# Reading a nanobody interface on acetolactate synthase small subunit, one edit at a time

The target is the acetolactate synthase small subunit from Agathobaculum, possibly just one domain of it.

Target sequence: MVLEQIMKQLAKLEEVMHVVHLEEDSSCCSELVFVKLHTPDGGVRSDIRQLCDLYGARVVDTQESEIIIELSEVPSRIDAFLDVISNFKILEMSRSGVTAIEK

Starting binder, a nanobody, with residues numbered straight along the chain: EVQLVESGGGLVQPGGSLRLSCTASGMLSSILDMGWYRQAPGNQRELAATITKGGYIYYADSVKGRFTISRDKNTVYLQMNSLKPEDTAVYYCHLSLLIGRPRISDYWGQGTQVTVSS

Backbone model:
């Protein structure tokens, strides 16, 4: 009785975790982020452009002292990118949230 | 909650020096940058100096060479030398935090008056 109830609860939990695992492993997902950065000089702009190249981000707007960049990636790579890019002064940031489709 | 405690303002003569300090306390997750904005009467608040978590430092052109920003953990300092009447303003400590699924939150001190006058 107790063991049977535990096994039923574990099976239900495993089914939920299986569904979540399938969505993560068998899904394509992407998220979009825009980041506005303060760029007081060309050296900072150059450093940011190099980081964009490494992560696959693109420059979408350039002003005298500001740059807007865009990255479309899986959330974990966006998080990694934001950790590195936050070494510069971030003025604004906008994230779309995750979009996903099963493979 | 986040609190910013500022000190060090006051009245000085042209050519004088002041040192501002600001200590952040409370629920501090990941500090992105700390710095100082200033606002003179009739003007918009402007960034004077900032230092990021990576140690990148920015100064406005109007203060470059005269002001020095530094940071020790949750405290930021602004050494202001060779002060001019144009530096008269309320100086606001500013803090950016990265919180949650990351979003940026900005926090401001109460402001401290700096007056440069003979």

Every structure and every outcome described here is computed by a model; none has been measured in a laboratory.

## Trial 1: D33F

D33 sits in CDR1 of the binder, where its negative charge forms a salt bridge with the target's K89. The edit replaces it with phenylalanine, which is large, aromatic and uncharged. Would the D33F variant be predicted to be a stronger or a weaker candidate for binding the target?

Weaker, it seems, and by a wide margin in the prediction. The model no longer settles on a placement it trusts, so F33 has no new contacts that can be read with any confidence. The likely reason is the lost charge: a phenylalanine ring cannot form a salt bridge with a lysine. The starting design remains the running best.

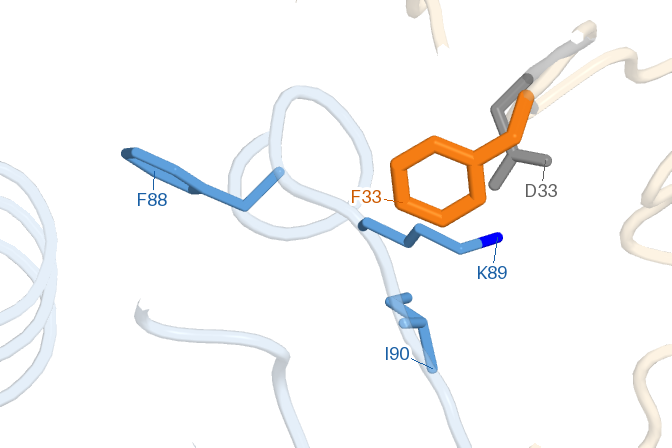
D33F in close-up, with the old side chain gray, the new one orange and the target's F88, K89 and I90 blue; the variant is laid onto the earlier design's pose. Here and below, any dashes link polar atoms that lie close in one sampled model; the text counts only contacts that most of the models share.

## Trial 2: T50D + Y56N

Both edits fall in CDR2. T50 packs against the target's K89, and the ring of Y56 packs against the target's V44. Suppose T50D and Y56N were present together. Would this binder be predicted to become a poorer binder of the target?

Yes, a much poorer one by the model's reckoning. Neither D50 nor N56 ends up in a reliably modelled position. An aspartate near K89 should suit it on charge alone, so the loss of the Y56 ring from greasy V44 may matter more, but the paired trial cannot separate the two. The running best is unchanged.

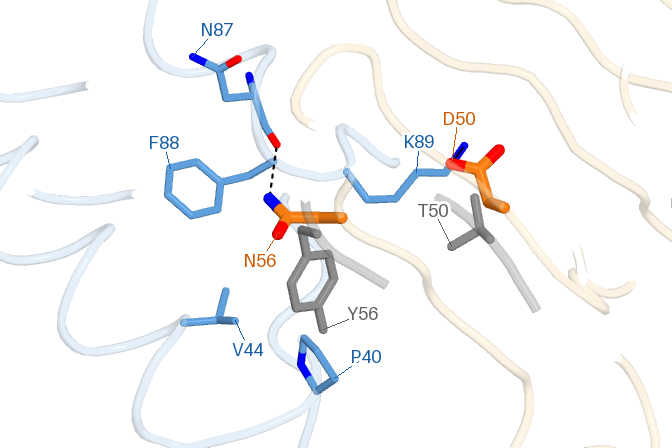
T50D and Y56N in close-up, with the target's P40, V44, N87, F88 and K89.

## Trial 3: K53I

K53, also in CDR2, forms a salt bridge with the target's D83, and it hydrogen-bonds to and packs against S86. Isoleucine has neither the charge nor any hydrogen-bonding group in its side chain. Does the K53I variant represent a predicted improvement in binding to the target?

No; predicted binding is neither better nor worse. I53 makes only slight contact with S86, and the link to D83 is gone. The salt bridge seems to add little here, perhaps because a charged pair at a surface gives up favorable contact with water in order to form. With no gain to carry forward, the running best keeps K53.

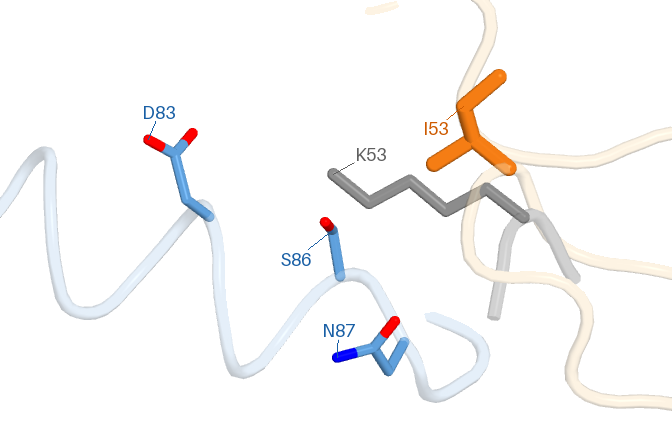
K53I in close-up, with the target's D83, S86 and N87.

## Trial 4: D33W + G54A

Position 33 is edited again, this time to tryptophan, still with the D33 salt bridge to the target's K89 at stake. Alongside it, G54 in CDR2, which only grazes the target's N87, becomes alanine. Would the D33W + G54A variant be predicted to be a stronger or a weaker candidate for binding the target?

Weaker, it seems, and again the predicted drop is large. The model finds no trustworthy placement for either new residue. Like phenylalanine, tryptophan removes the negative charge that faces K89, which is a plausible cause, though G54A could contribute. The running best stays put.

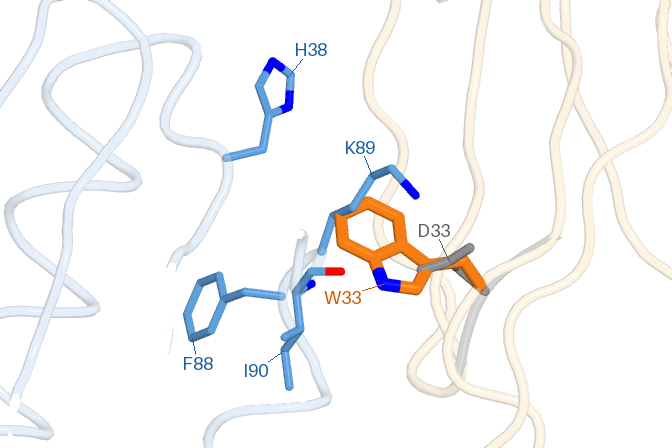
D33W in close-up, with the target's H38, F88, K89 and I90; the variant is laid onto the earlier design's pose.

## Trial 5: R101G

R101 is in CDR3. It forms a salt bridge with the target's E31, but it also lies close to the target's R95, which carries the same positive charge. Glycine removes the side chain altogether. Suppose R101G were present. Would this binder be predicted to become a poorer binder of the target?

No, a better one, and the predicted gain is large. G101 itself has only a faint contact with the target's M93. Next door, P102 stops packing against R95 and instead shares a backbone-to-backbone hydrogen bond with it. Relief from the repulsion between two arginines probably outweighs the lost salt bridge. R101G is carried forward as the new running best.

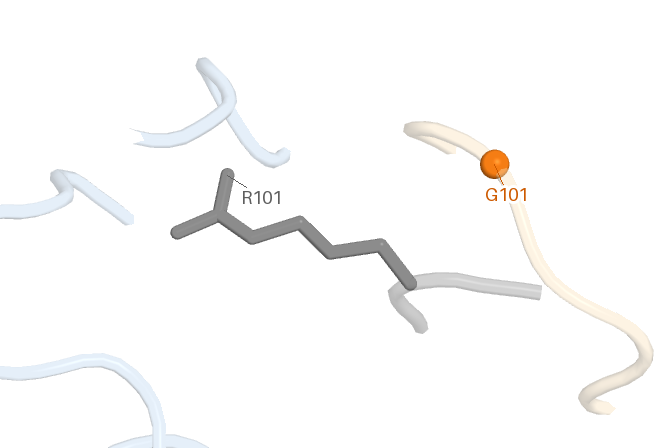
R101G in close-up, with the old binder laid onto the new pose; no target residue is close enough to be drawn.

## Trial 6: I104V

I104 in CDR3 packs against the target's I90 and M93. Valine is also greasy but slightly smaller. Does the I104V variant represent a predicted improvement in binding to the target?

No, a regression in the model's view. V104 has only light contact with I90 and M93, while P102 regains its packing against R95. The shorter side chain probably fills the greasy patch less well, and the change at P102 does not make up for it. The running best keeps I104.

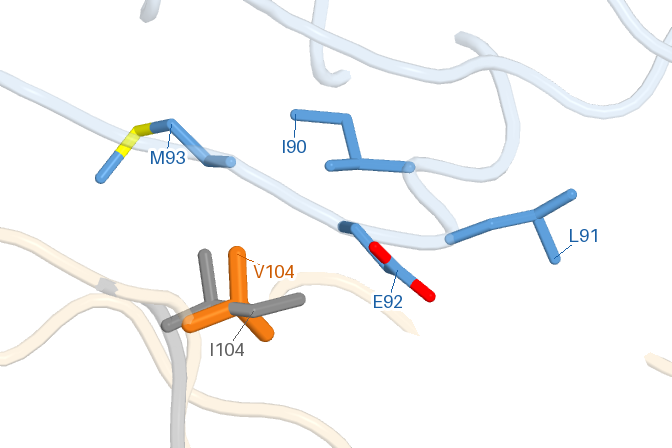
I104V in close-up, with the target's I90, L91, E92 and M93.

## Trial 7: G54I + Y56L

Here G54, with its slight touch on the target's N87, becomes a bulky isoleucine, and Y56, which packs against the target's V44, becomes leucine. Would the G54I + Y56L variant be predicted to be a stronger or a weaker candidate for binding the target?

Weaker, it seems, with a large predicted loss. Neither new side chain is placed with confidence. Leucine is still greasy, so if Y56L is to blame, greasiness alone cannot replace the tyrosine. Bulk at position 54 could equally be the cause, and this trial does not isolate either edit. The running best is unchanged.

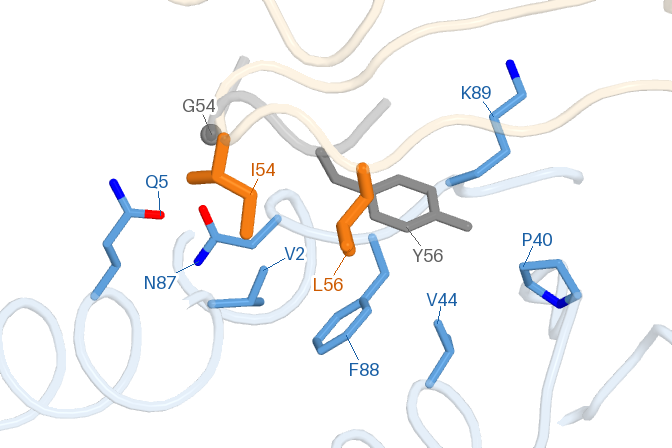
G54I and Y56L in close-up, with the target's V2, Q5, P40, V44, N87, F88 and K89.

## Trial 8: I57T

I57 is in CDR2 but has no steady contact with the target. Threonine is smaller and more polar. Suppose I57T were present. Would this binder be predicted to become a poorer binder of the target?

Yes, a far poorer one, as modelled. T57 does not touch the target steadily either, yet contacts shift around it. K53 gains a hydrogen bond to the backbone of D83, G54 gains one from its own backbone to N87, and Y56 packs against F88. In exchange, L47 loses its packing on K89, T52 its packing on N87, and P102 its backbone hydrogen bond with R95. These mixed changes do not clearly explain so large a drop. I57 stays in the running best.

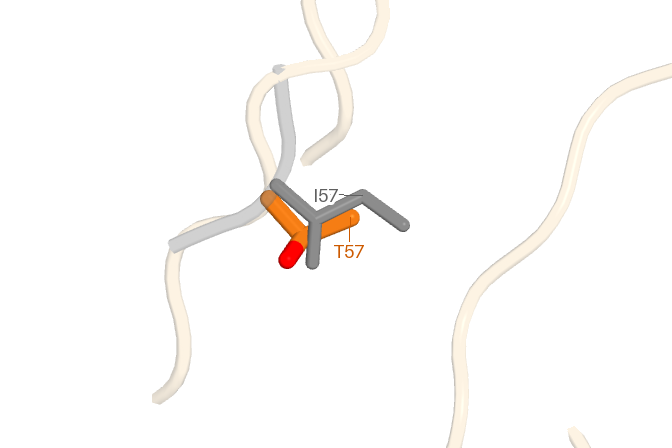
I57T in close-up; no target residue is close enough to be drawn.

## Trial 9: K53E

Position 53 returns, with K53 again bridging to the target's D83 and touching S86. Glutamate reverses the charge. Does the K53E variant represent a predicted improvement in binding to the target?

No, a regression, and a severe one in the prediction. E53 has no reliably modelled position. A negative side chain facing negative D83 would be expected to repel it, whereas the uncharged isoleucine of trial 3 would not. The running best retains K53.

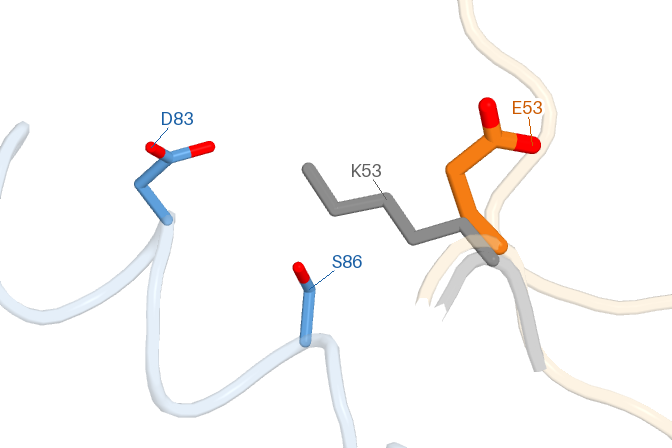
K53E in close-up, with the target's D83 and S86.

## Trial 10: T52S

T52 in CDR2 hydrogen-bonds to the backbone of the target's N87 and packs against N87, F88 and K89. Serine keeps the hydroxyl but lacks threonine's methyl group. Would the T52S variant be predicted to be a stronger or a weaker candidate for binding the target?

Weaker, it seems, and the predicted loss is large for so small a change. The model does not place S52 with confidence. The missing methyl, and the packing it offers, is the likeliest culprit, since the hydroxyl is still there. The running best keeps T52.

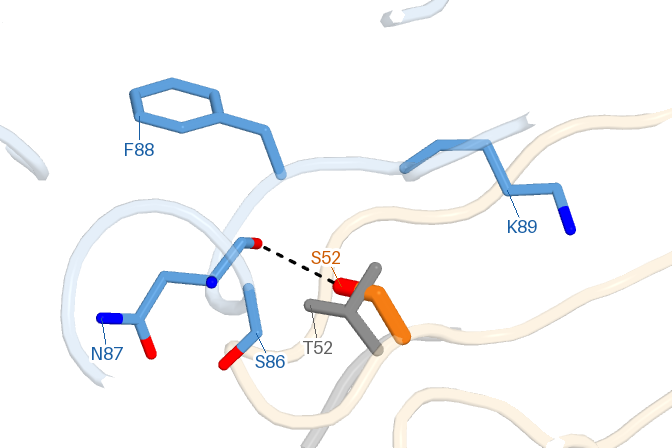
T52S in close-up, with the target's S86, N87, F88 and K89.

## Trial 11: K53R + P102I

Arginine at 53 keeps the positive charge that K53 offers the target's D83. At 102 in CDR3, isoleucine replaces the proline whose backbone shares a hydrogen bond with the backbone of the target's R95. Suppose K53R and P102I were present together. Would this binder be predicted to become a poorer binder of the target?

Yes, a much poorer one, according to the model. Neither new residue has a dependable placement. Charge does not explain the result, because arginine preserves it, and the trial cannot say which edit does the damage. Nothing is carried forward.

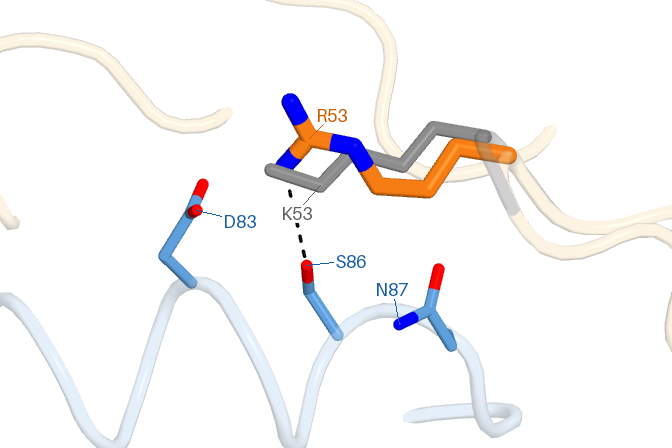
K53R in close-up, with the target's D83, S86 and N87.

## Trial 12: P102Y + D106H

P102, with its backbone link to the target's R95, becomes tyrosine. D106, further along CDR3 and without a steady target contact, becomes histidine. Does the P102Y + D106H variant represent a predicted improvement in binding to the target?

Yes, a clear improvement in the prediction. Y102 hydrogen-bonds to the target's E31 and packs against E31, R95 and G97, while the H106 side chain hydrogen-bonds to the backbone of L91. G101 also gains a backbone hydrogen bond to R95, and I104 now packs on E92 too. A large aromatic side chain with a hydroxyl plausibly suits this mixed surface, but the two edits arrive together and share the credit. Both join R101G in the new running best.

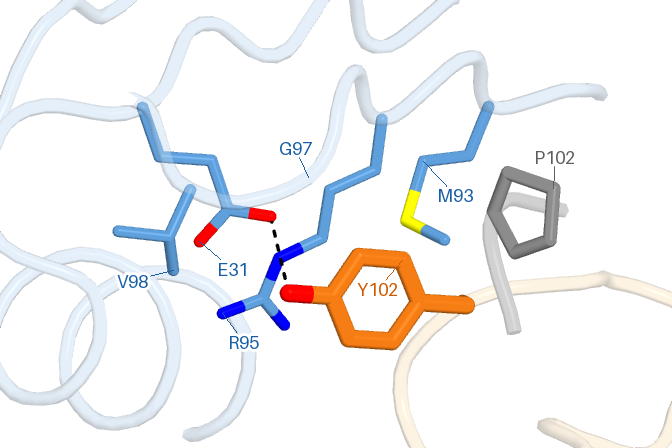
P102Y in close-up, with the target's E31, M93, R95, G97 and V98.

## Trial 13: Y58T

Y58, in CDR2, lays its side chain against the target's H38 and P40. Threonine is much smaller and has no ring. Would the Y58T variant be predicted to be a stronger or a weaker candidate for binding the target?

Weaker, it seems, by a plain margin in the prediction. T58 only skims H38 and K89. K53 gains a hydrogen bond to the backbone of D83, but L47 loses its packing on K89, I104 its packing on I90, and H106 its hydrogen bond to L91. The loss of aromatic surface against H38 and P40 is the probable root. Y58 stays in the running best.

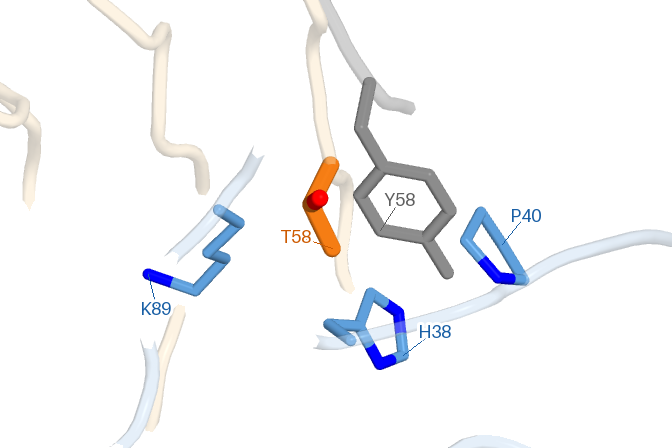
Y58T in close-up, with the target's H38, P40 and K89.

## Trial 14: T52S + G54N

T52S comes back on the newer background, where T52 still bonds to the backbone of the target's N87 and packs on N87, F88 and K89. With it, G54, lightly touching N87, becomes asparagine. Suppose T52S and G54N were present together. Would this binder be predicted to become a poorer binder of the target?

Yes, a poorer one, the model suggests. N54 does hydrogen-bond to N87 and pack against it, but S52 keeps only weak contact with S86 and N87, and Y56 no longer packs on V44. The polar gain at 54 apparently fails to repay the packing lost around it. The running best holds.

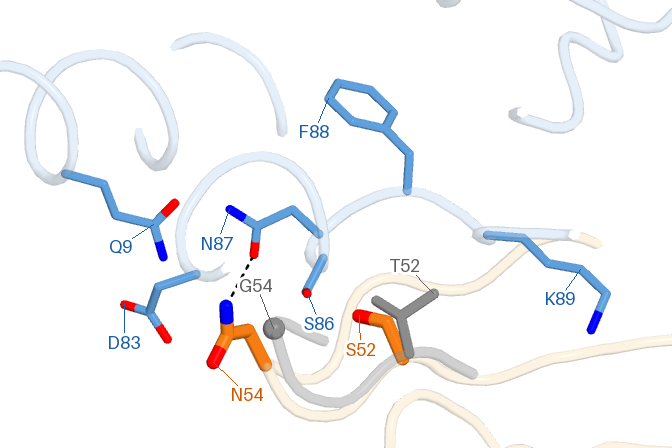
T52S and G54N in close-up, with the target's Q9, D83, S86, N87, F88 and K89.

## Trial 15: T52V

Valine is the reverse experiment at position 52: it has no hydroxyl to bond to the backbone of the target's N87, but it is similar in size to threonine and can still pack. Does the T52V variant represent a predicted improvement in binding to the target?

No; predicted binding is neither better nor worse. V52 still packs against N87, F88 and K89. Elsewhere, Y37 gains a hydrogen bond to K89, while T50 loses its packing on K89 and Y56 its packing on V44. Set beside the serine trials, this suggests that packing matters more than the hydroxyl at 52. The running best keeps T52.

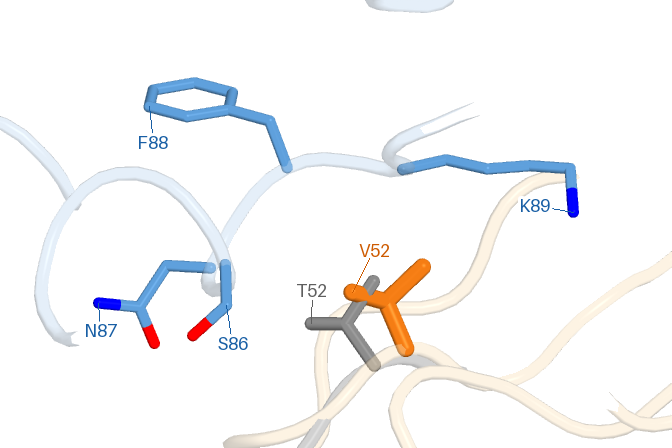
T52V in close-up, with the target's S86, N87, F88 and K89.

## Trial 16: G101D

G101 now makes a backbone hydrogen bond to the target's R95. Aspartate brings a negative charge to the spot once held by R101. Would the G101D variant be predicted to be a stronger or a weaker candidate for binding the target?

Neither; it seems equivalent in the prediction. The binder adopts a different pose, in which D101 only brushes N87, so contacts cannot be compared one for one. Like glycine, aspartate avoids placing a positive charge beside R95, which fits the absence of a penalty. The running best keeps G101.

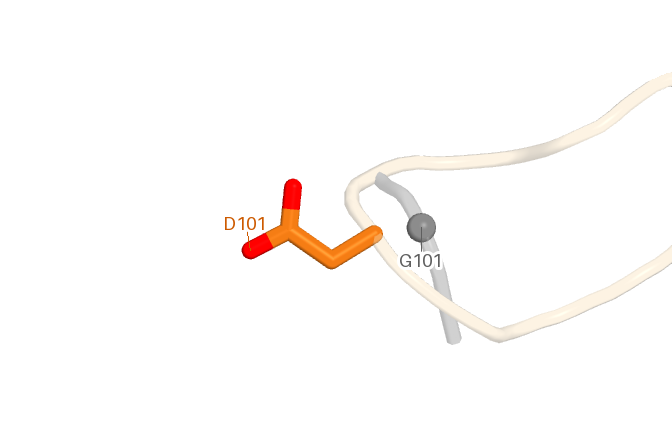
G101D in close-up, with the old binder laid onto the new pose; no target residue is close enough to be drawn.

## The design that comes out ahead

The overall best carries R101G + P102Y + D106H. It is predicted to be far better than the starting design, though its modelled interface earns only moderate confidence.

Final binder sequence: EVQLVESGGGLVQPGGSLRLSCTASGMLSSILDMGWYRQAPGNQRELAATITKGGYIYYADSVKGRFTISRDKNTVYLQMNSLKPEDTAVYYCHLSLLIGGYRISHYWGQGTQVTVSS

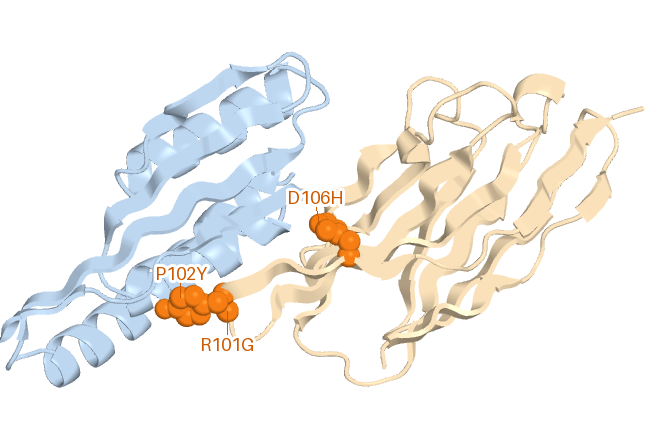
The whole final complex, with the target pale blue, the binder pale orange and the side chains that differ from the start shown as orange spheres.

## What this target wants from a binder

The predictions favor a negative side chain at 33, facing the target's K89. Both aromatic replacements fare much worse, one of them alone.

In CDR2, position 52 wants a side chain that packs on N87, F88 and K89. Threonine and valine serve about equally, while serine falls short both alone and in a pair. Position 58 favors tyrosine against H38 and P40. Tyrosine at 56, against V44, also looks worth keeping, although its replacements were tried only in pairs. Position 53 tolerates lysine or isoleucine, but glutamate near D83 is best avoided; arginine remains unsettled because it came with P102I. Glycine at 54 is a cautious choice, as every replacement there came in a losing pair. I57 deserves to stay even though its role is not visible in the contacts.

In CDR3, the predictions disfavor arginine at 101, close to the target's R95; glycine and aspartate are both acceptable. Position 104 wants the fuller greasy reach of isoleucine toward I90 and M93, more than valine provides. Tyrosine at 102, reaching E31, R95 and G97, and histidine at 106, bonding to the backbone of L91, are favored as a pair, with their separate contributions unknown.

Taken together, the predictions favor a negative charge for K89, snug packing along N87 to K89, aromatic side chains over H38 and P40, and no positive charge crowding R95.